# Fitting a nanobody to a helical face of a DUF982 protein

A surface that mixes greasy side chains with charged ones poses a chemical problem: a binder must cover the nonpolar parts without stripping water from charges it cannot satisfy. This site, on a DUF982 domain-containing protein from Rhizobiaceae, presented that mixture across its helices and neighbouring loops.

Target sequence: MRQTAHFRPVGLASMGLGHYAVINSVWDAARTLLHEWPVDDGEDYFEAVKSCLDAIIGDLPPDEVRASFIRAAHEAGISVIEAAD

Starting nanobody: QVQLQESGGGLVQTGGSLRLSCKASGRTFSTYVMAWSRQAPGKQREFVASITPSGSSAYYSGSVKGRFTVSRDNAKETVYLQMNDLKPEDSAVYYCAAIYLATRRETEEFSLYWGRGTQVTVSS

Structure prediction before any mutation:
Amino acid sequence: MRQTAHFRPVGLASMGLGHYAVINSVWDAARTLLHEWPVDDGEDYFEAVKSCLDAIIGDLPPDEVRASFIRAAHEAGISVIEAAD
Amino acid sequence: QVQLQESGGGLVQTGGSLRLSCKASGRTFSTYVMAWSRQAPGKQREFVASITPSGSSAYYSGSVKGRFTVSRDNAKETVYLQMNDLKPEDSAVYYCAAIYLATRRETEEFSLYWGRGTQVTVSS
């Protein structure tokens, strides 16, 4: 596991997830998108999955993953809670 | 532990096609996200394509979307990359990767395994 794959936390408070979740790493974002997401389609969803994988096996910065993850959350109707935005 | 071996690389002309294979050995191939990356000399590695454990969904970088297709055969423990309409900028060493995304109920950590790579050279 690569320690440099962390980013500023993203809180998810969602009707589809059943729980409040705090996501602060690329690996947790990937797991959430592929195992726990309420949908499996959508342009922002695809970009978020690609961004996670690009950060894991390529060179995409974790902050870009965070941004795409938040867009995917908005697309899926998931409430996003950010500290000090 | 997973060991990965790519094959199928070589020299091809612009506009040609090539099919890469990545044979896995080890435990539970069907539980891994499988992916392809590539690295050209003097450049950083870049994501090319990936496929879910069941093969139900595939994801592509913008630079290859529409030209490359990833697939897998879990019975043969093999993942494939079909590369069509090849361009000189596709020249690189292509690496297979296996990614384990542990569920929240598991104590097992995330895992990433890499193959040794196979060279693809596209001539103009």

All structures and binding outcomes here were computed, and none was measured experimentally.

In the starting model, the nanobody's third binding loop, CDR3, lay over target Trp27, Arg31 and Ile56. Its CDR2 met target Phe46, while its framework residues Phe47 and Trp114 rested on target Ile57.

Each round applied swaps to the best design so far, called the template. Below, swapped residues belong to the nanobody and the residues they touch belong to the target. Numbering is sequential along each chain and follows no antibody scheme.

## Round 1: I99R/L101R/S111G

In CDR3, Ile99 lay against Trp27, Ile56 and Ile57, Leu101 against Trp27, Ala30 and Leu34, and Ser111 grazed Trp27. The I99R/L101R/S111G variant was predicted to perform far worse than the template. It could not be placed reliably on the target. Arginine is costly to bury, so putting it against nonpolar side chains was a likely cause.

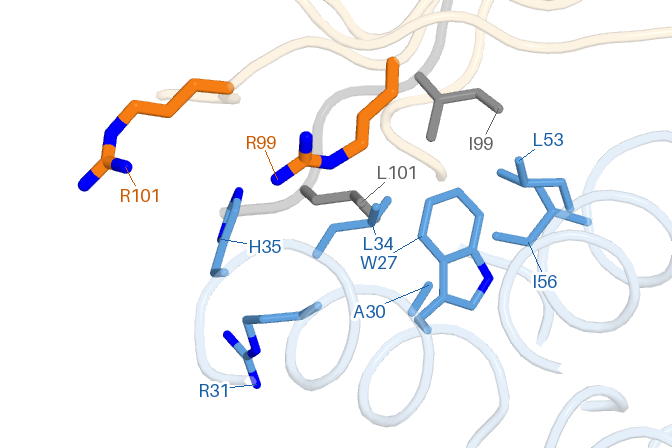
I99R/L101R laid onto the earlier pose near target Trp27, Leu34 and Ile56, with old side chains gray, new ones orange and target residues blue. The close-ups each come from a single predicted structure, whose polar contacts are dashed; the text goes by what most predictions agree on, which may be fewer bonds.

## Round 2: L101E/R104S/L112K

Leu101 and Leu112 both touched Trp27, with Leu112 also reaching Ile56. Arg104 formed a salt bridge with Glu36 and a hydrogen bond with Thr32, but lay against the similarly charged Arg31. Per the model, L101E/R104S/L112K probably lowered affinity sharply. No dependable binding geometry emerged, plausibly because both leucines had become charged and the salt bridge was no longer possible.

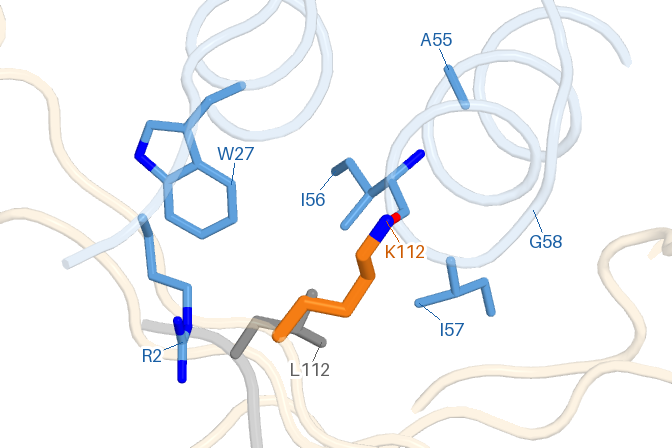
L112K beside target Trp27, Ile56 and Ile57.

## Round 3: S50N/I99V/R104N

Ser50 in CDR2 brushed Leu53, Ile99 covered the patch around Ile56, and Arg104 paired with Glu36. The computed call for S50N/I99V/R104N was much weaker binding than the template's. The complex was too uncertain to inspect. Shortening isoleucine to valine may have loosened packing, though either asparagine could also have contributed.

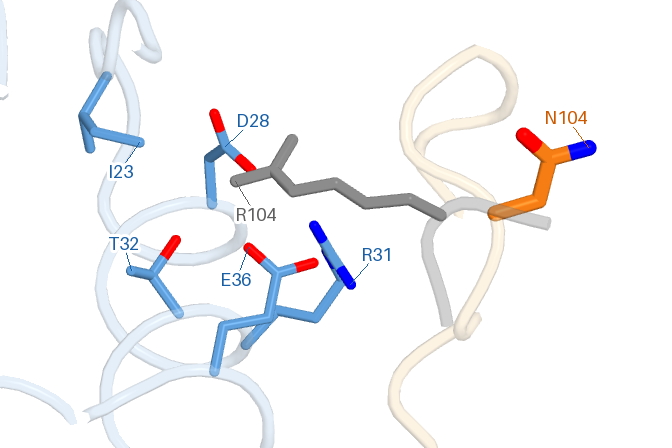
R104N near target Arg31, Thr32 and Glu36.

## Round 4: L101S/S111V/L112I

Leu101 and Leu112 pressed against Trp27, which Ser111 only skimmed. Against the target, L101S/S111V/L112I was predicted to fare far worse than the template. The model found no convincing arrangement. Small, polar serine presumably could not replace leucine's bulk at 101, and isoleucine branches closer to the backbone than the leucine it replaced at 112.

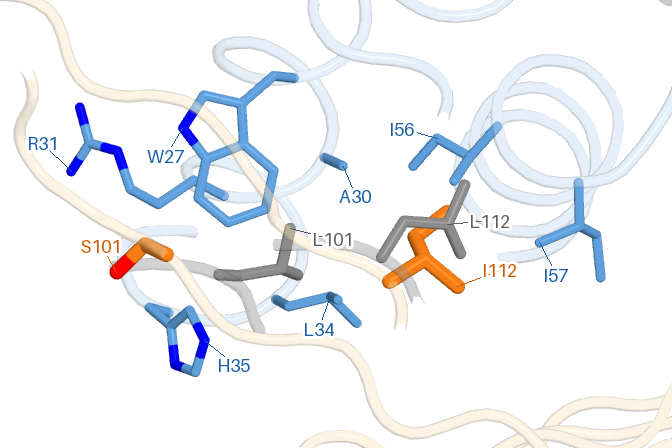
L101S/L112I around target Trp27, Leu34 and Ile56.

## Round 5: Y59L/A102D/L112R

Tyr59 in CDR2 rested on Phe46, Val49 and Lys50. In CDR3, the Ala102 backbone hydrogen-bonded to Arg31, and Leu112 met Trp27 and Ile56. According to the model, Y59L/A102D/L112R probably cut affinity heavily. Its placement was unreliable, leaving the lost aromatic ring and the new charges as untested explanations.

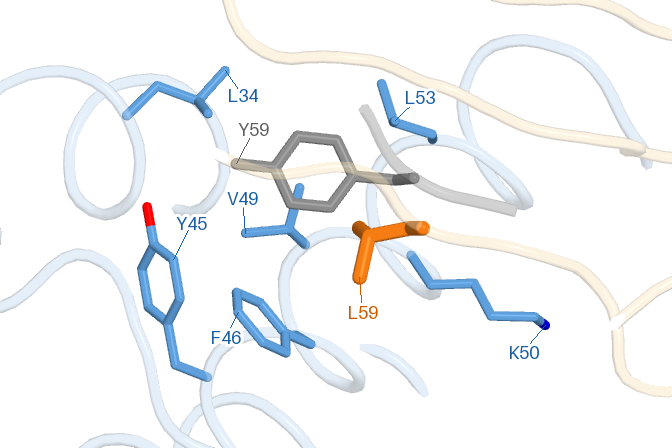
Y59L facing target Phe46, Val49 and Lys50.

## Round 6: S50L/I99T/S111D

Ser50 lightly touched Leu53, Ser111 lightly touched Trp27, and Ile99 sat against Trp27, Ile56 and Ile57. For S50L/I99T/S111D, predicted binding was greatly weakened. There was no trustworthy structure to read, but threonine would bring a hydroxyl to a greasy patch, which may have been part of the cost.

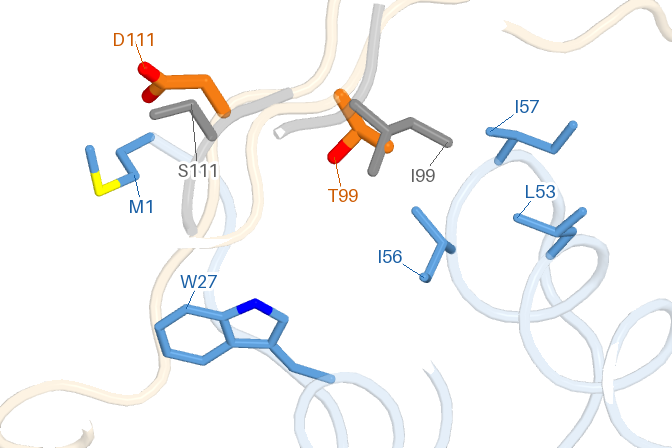
I99T/S111D near target Met1, Trp27 and Ile57.

## Round 7: Y59I/A97V/S111M

Tyr59 spanned Phe46, Val49 and Lys50, while in CDR3 Ala97 just reached Ile57 and Ser111 grazed Trp27. The Y59I/A97V/S111M variant performed worse than the template in the prediction. Val97 now leaned on Ile57, but Ile59 kept only Phe46, Met111 had no lasting contact, and nanobody Ile99 lost Ile56 and Ile57. The gain at 97 apparently did not repay the packing lost elsewhere.

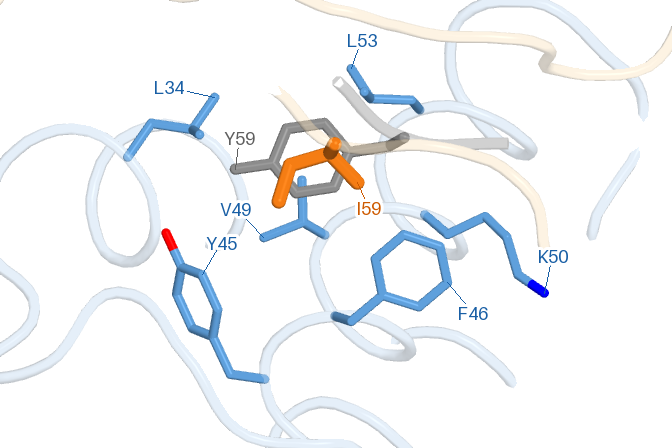
Y59I beside target Phe46, Val49 and Lys50.

## Round 8: Y59M/R104E

Tyr59 lay along the helix bearing Phe46 and Lys50, and Arg104 engaged Arg31, Thr32 and Glu36. Per the model, Y59M/R104E probably reduced affinity greatly. Met59 held Phe46 and Val49 but not Lys50, and Glu104 found no steady partner. Nanobody Ala102 lost its hydrogen bond, and Leu112 left Trp27. An acid at 104 might seem to suit target Arg31, but nearby Glu36 may have repelled it.

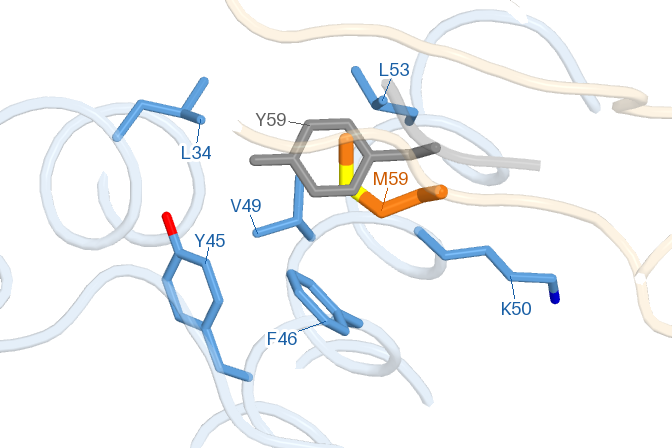
Y59M alongside target Phe46, Val49 and Lys50.

## Round 9: A102V/F110V

Ala102 bonded to Arg31 through its backbone, and Phe110, also in CDR3, lay against Trp27 and Arg31. The modelled verdict on A102V/F110V was far weaker binding. No reliable complex resulted. A phenyl ring can pack against both tryptophan and arginine's flat charged group, so its removal seemed the likelier problem.

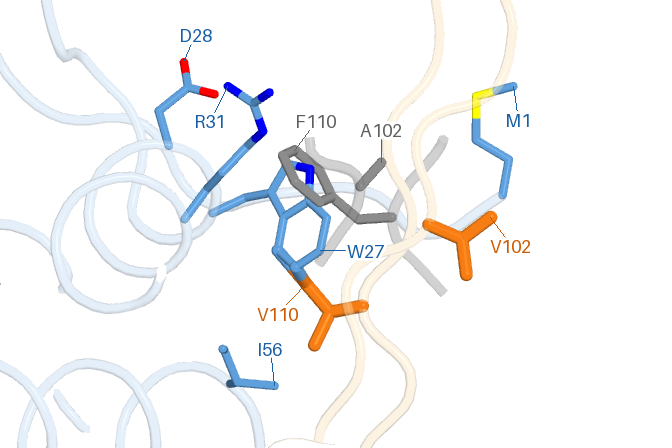
A102V/F110V near target Trp27, Asp28 and Arg31.

## Round 10: S50T/L101I/R104F

Ser50 skimmed Leu53, Leu101 covered Trp27, Ala30 and Leu34, and Arg104 paired with Glu36. Against the target, S50T/L101I/R104F was predicted to do worse than the template. The nanobody shifted, with Thr50 settling on Leu53, Ile101 on Arg31, and Phe104 only brushing Trp27. Its Arg105 gained a salt bridge to Asp28, but its Phe47 lost Leu53 and its Ile99 lost Ile56. Lost nonpolar packing probably outweighed the new ion pair.

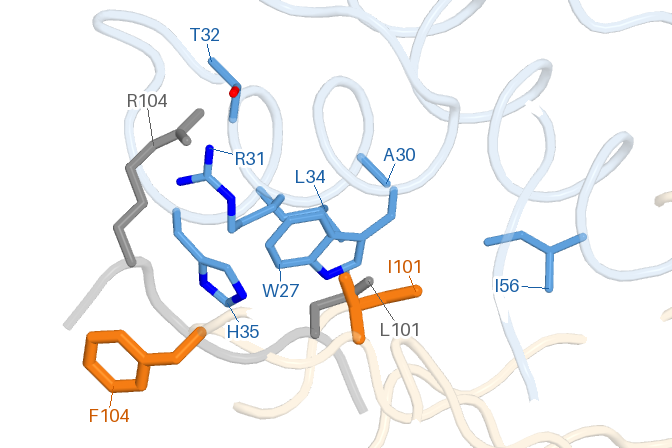
L101I/R104F among target Trp27, Arg31 and Leu34.

## Round 11: Y59W/I99L/S111D

Tyr59 contacted Phe46, Val49 and Lys50, Ile99 contacted Trp27, Ile56 and Ile57, and Ser111 grazed Trp27. The model suggested that Y59W/I99L/S111D lowered affinity steeply. Trp59 added Leu53 and a hydrogen bond to the Phe46 backbone, yet Leu99 kept only Ile56 and Asp111 scarcely reached Met1. The nanobody moved, and its Ala102 lost the bond to Arg31. Richer contact in CDR2 may have come at the expense of CDR3's fit.

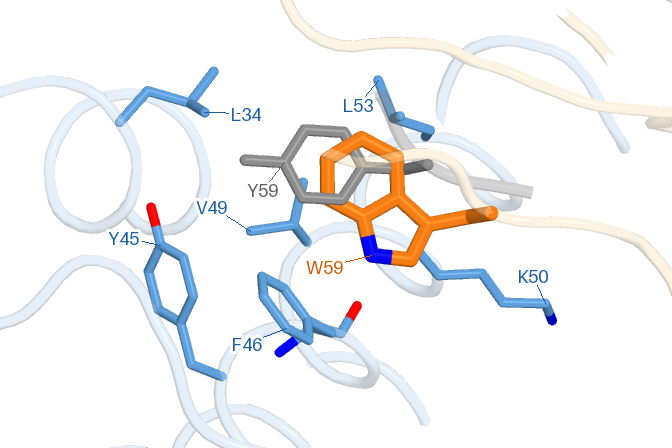
Y59W next to target Phe46, Lys50 and Leu53.

## Round 12: L101I/F110L/S111V

Leu101 and Phe110 both bore on Trp27, with Ser111 at its fringe. The computed call for L101I/F110L/S111V was much weaker binding, so the starting design remained the template. The variant had no credible placement. All the new side chains were hydrophobic, suggesting that shape mattered here as well as greasiness.

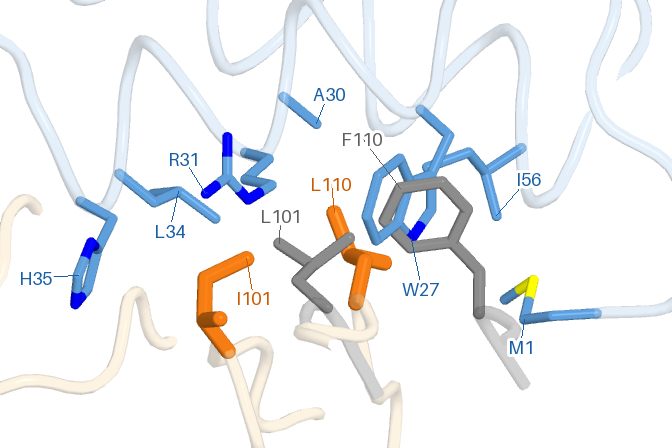
L101I/F110L around target Trp27, Ala30 and Arg31.

## Round 13: A102P/R104P

Ala102 hydrogen-bonded to Arg31, while Arg104 sat near that positive charge and bonded to Thr32 and Glu36. The A102P/R104P variant was predicted to perform better than the template and replaced it. Pro102 lightly touched Arg31 and His35, and Pro104 rested on Arg31 and Glu36, without the former polar bonds. Proline restricts the backbone and may have held the loop in a suitable shape. Relief of charge repulsion could have helped, although other variants lacking Arg104 had fared poorly.

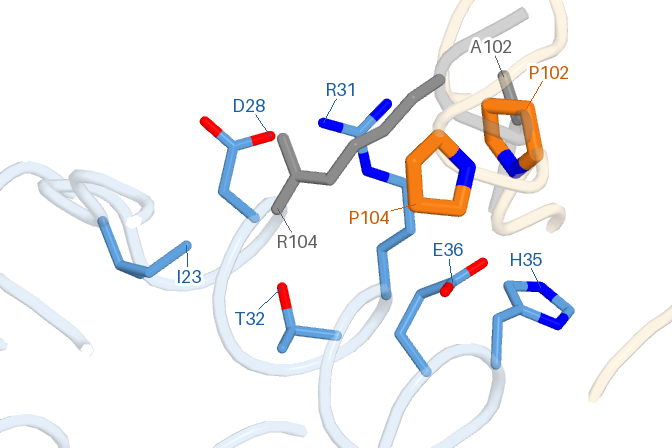
A102P/R104P beside target Arg31, His35 and Glu36.

## Round 14: I99V/P102L/S111K

Ile99 still met Trp27, Ile56 and Ile57, Pro102 brushed Arg31 and His35, and Ser111 grazed Trp27. Per the model, I99V/P102L/S111K probably caused a large drop in affinity. Val99 lost Trp27, Leu102 leaned on His35, and Lys111 hardly reached Met1. Nanobody Leu101 and Thr103 lost their hydrogen bond and packing, respectively, with His35. Its Arg105 paired with Asp28 but also approached Arg31. Shorter reach at 99 and a rearranged loop were both plausible causes.

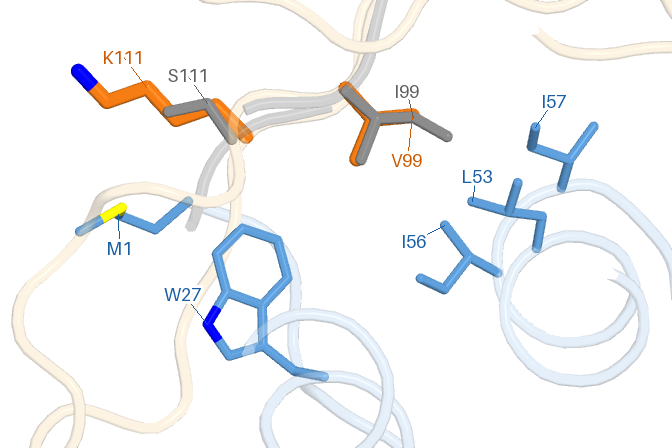
I99V/S111K near target Met1, Trp27 and Ile56.

## Round 15: A58T/E108R/S111G

Ala58 in CDR2 and Glu108 in CDR3 had no persistent target contact, and Ser111 only skimmed Trp27. For A58T/E108R/S111G, predicted binding improved, and this variant became the template. Thr58 just reached Phe46, Arg108 had no steady partner, and Gly111 still skimmed Trp27. These contacts did not explain the gain. S111G had also appeared in round 1, showing how little a combined result says about one swap.

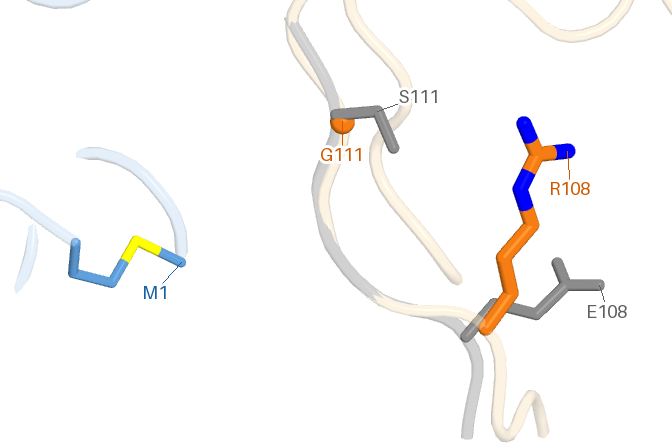
E108R/S111G shown with target Met1.

## Round 16: T52I/L101F/E106D

Thr52 in CDR2 grazed Leu34, and Glu106 in CDR3 made no steady contact. Leu101 by now touched Trp27, Ala30 and Arg31, with a backbone hydrogen bond to His35. Against the target, T52I/L101F/E106D was predicted to outperform the template and was carried forward. Phe101 kept those contacts and added Leu34, Leu53 and Ile56, while nanobody Leu112 gained Met1. Contacts at 52 and 106 were unchanged. The ring probably filled a nonpolar hollow more completely, although no variant tested it alone.

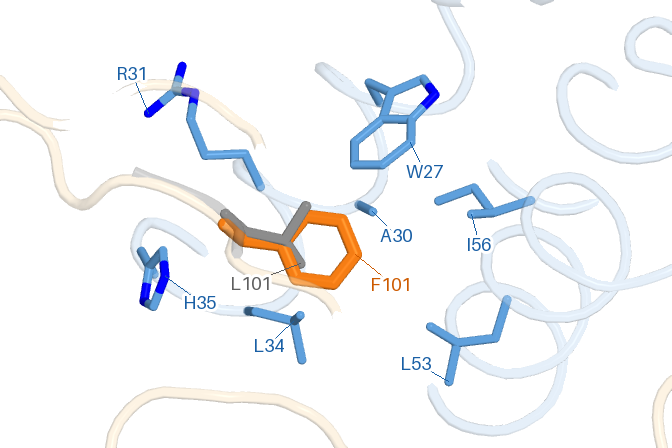
L101F among target Trp27, Leu34, Leu53 and Ile56.

## Round 17: P102D/L112V

Pro102 now rested on Arg31, and Leu112 on Met1, Trp27 and Ile56. According to the model, P102D/L112V probably lowered affinity severely, so the template stayed. Asp102 made no lasting contact despite the opposite charge on Arg31, and Val112 kept only Trp27. Nanobody Ile99 regained Ile56, but Phe101 lost Leu53, Ile56 and its bond to His35. The original proline, the leucine or both may have helped seat that ring.

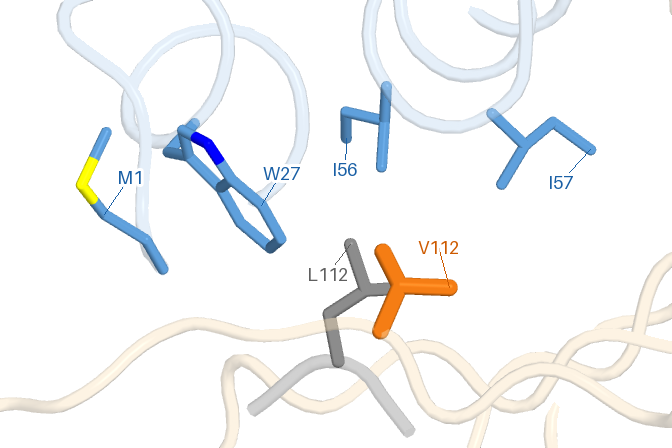
L112V beside target Met1, Trp27 and Ile56.

## The resulting design

The best design came from round 16 and carried T52I/A58T/L101F/A102P/R104P/E106D/E108R/S111G. It was predicted to bind far better than the start, with a confidently modelled interface.

Final sequence: QVQLQESGGGLVQTGGSLRLSCKASGRTFSTYVMAWSRQAPGKQREFVASIIPSGSSTYYSGSVKGRFTVSRDNAKETVYLQMNDLKPEDSAVYYCAAIYFPTPRDTREFGLYWGRGTQVTVSS

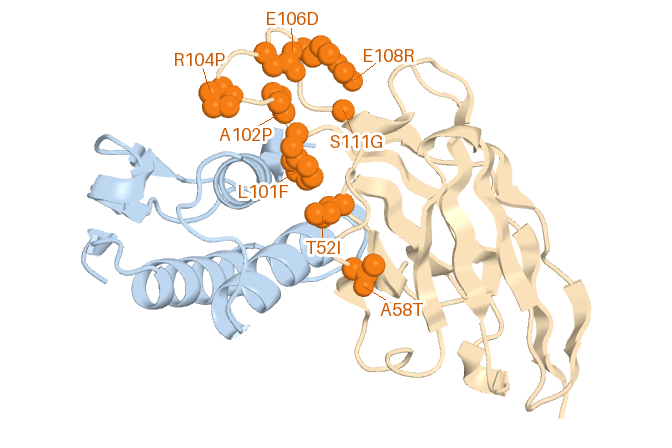
The final complex, with the target pale blue, the nanobody pale orange and side chains that differ from the start as orange spheres.

## What this target wants from a binder

The predictions favored closely fitted nonpolar cover for target Trp27, Leu34, Leu53, Ile56 and Ile57. In CDR3, that meant aromatic rings at Phe101 and Phe110, with aliphatic Ile99 and Leu112. Nanobody Tyr59 covered target Phe46, Val49 and Lys50. Nanobody Val33, Phe47 and Trp114 completed the packing around target Leu53 and Ile57, though they were never varied.

Beside target Arg31 and Glu36, the predictions favored the proline pair at nanobody positions 102 and 104, even at the price of a salt bridge. Variants with an acid at either position fared badly.

They argued against charged or small polar side chains at 99 and 101, charges at 112, and removing the ring at 59 or 110. Even conservative swaps at these positions often accompanied weaker predicted binding. Because swaps always came in groups, these preferences remain inferences, but new contacts generally did not pay when established packing was lost elsewhere.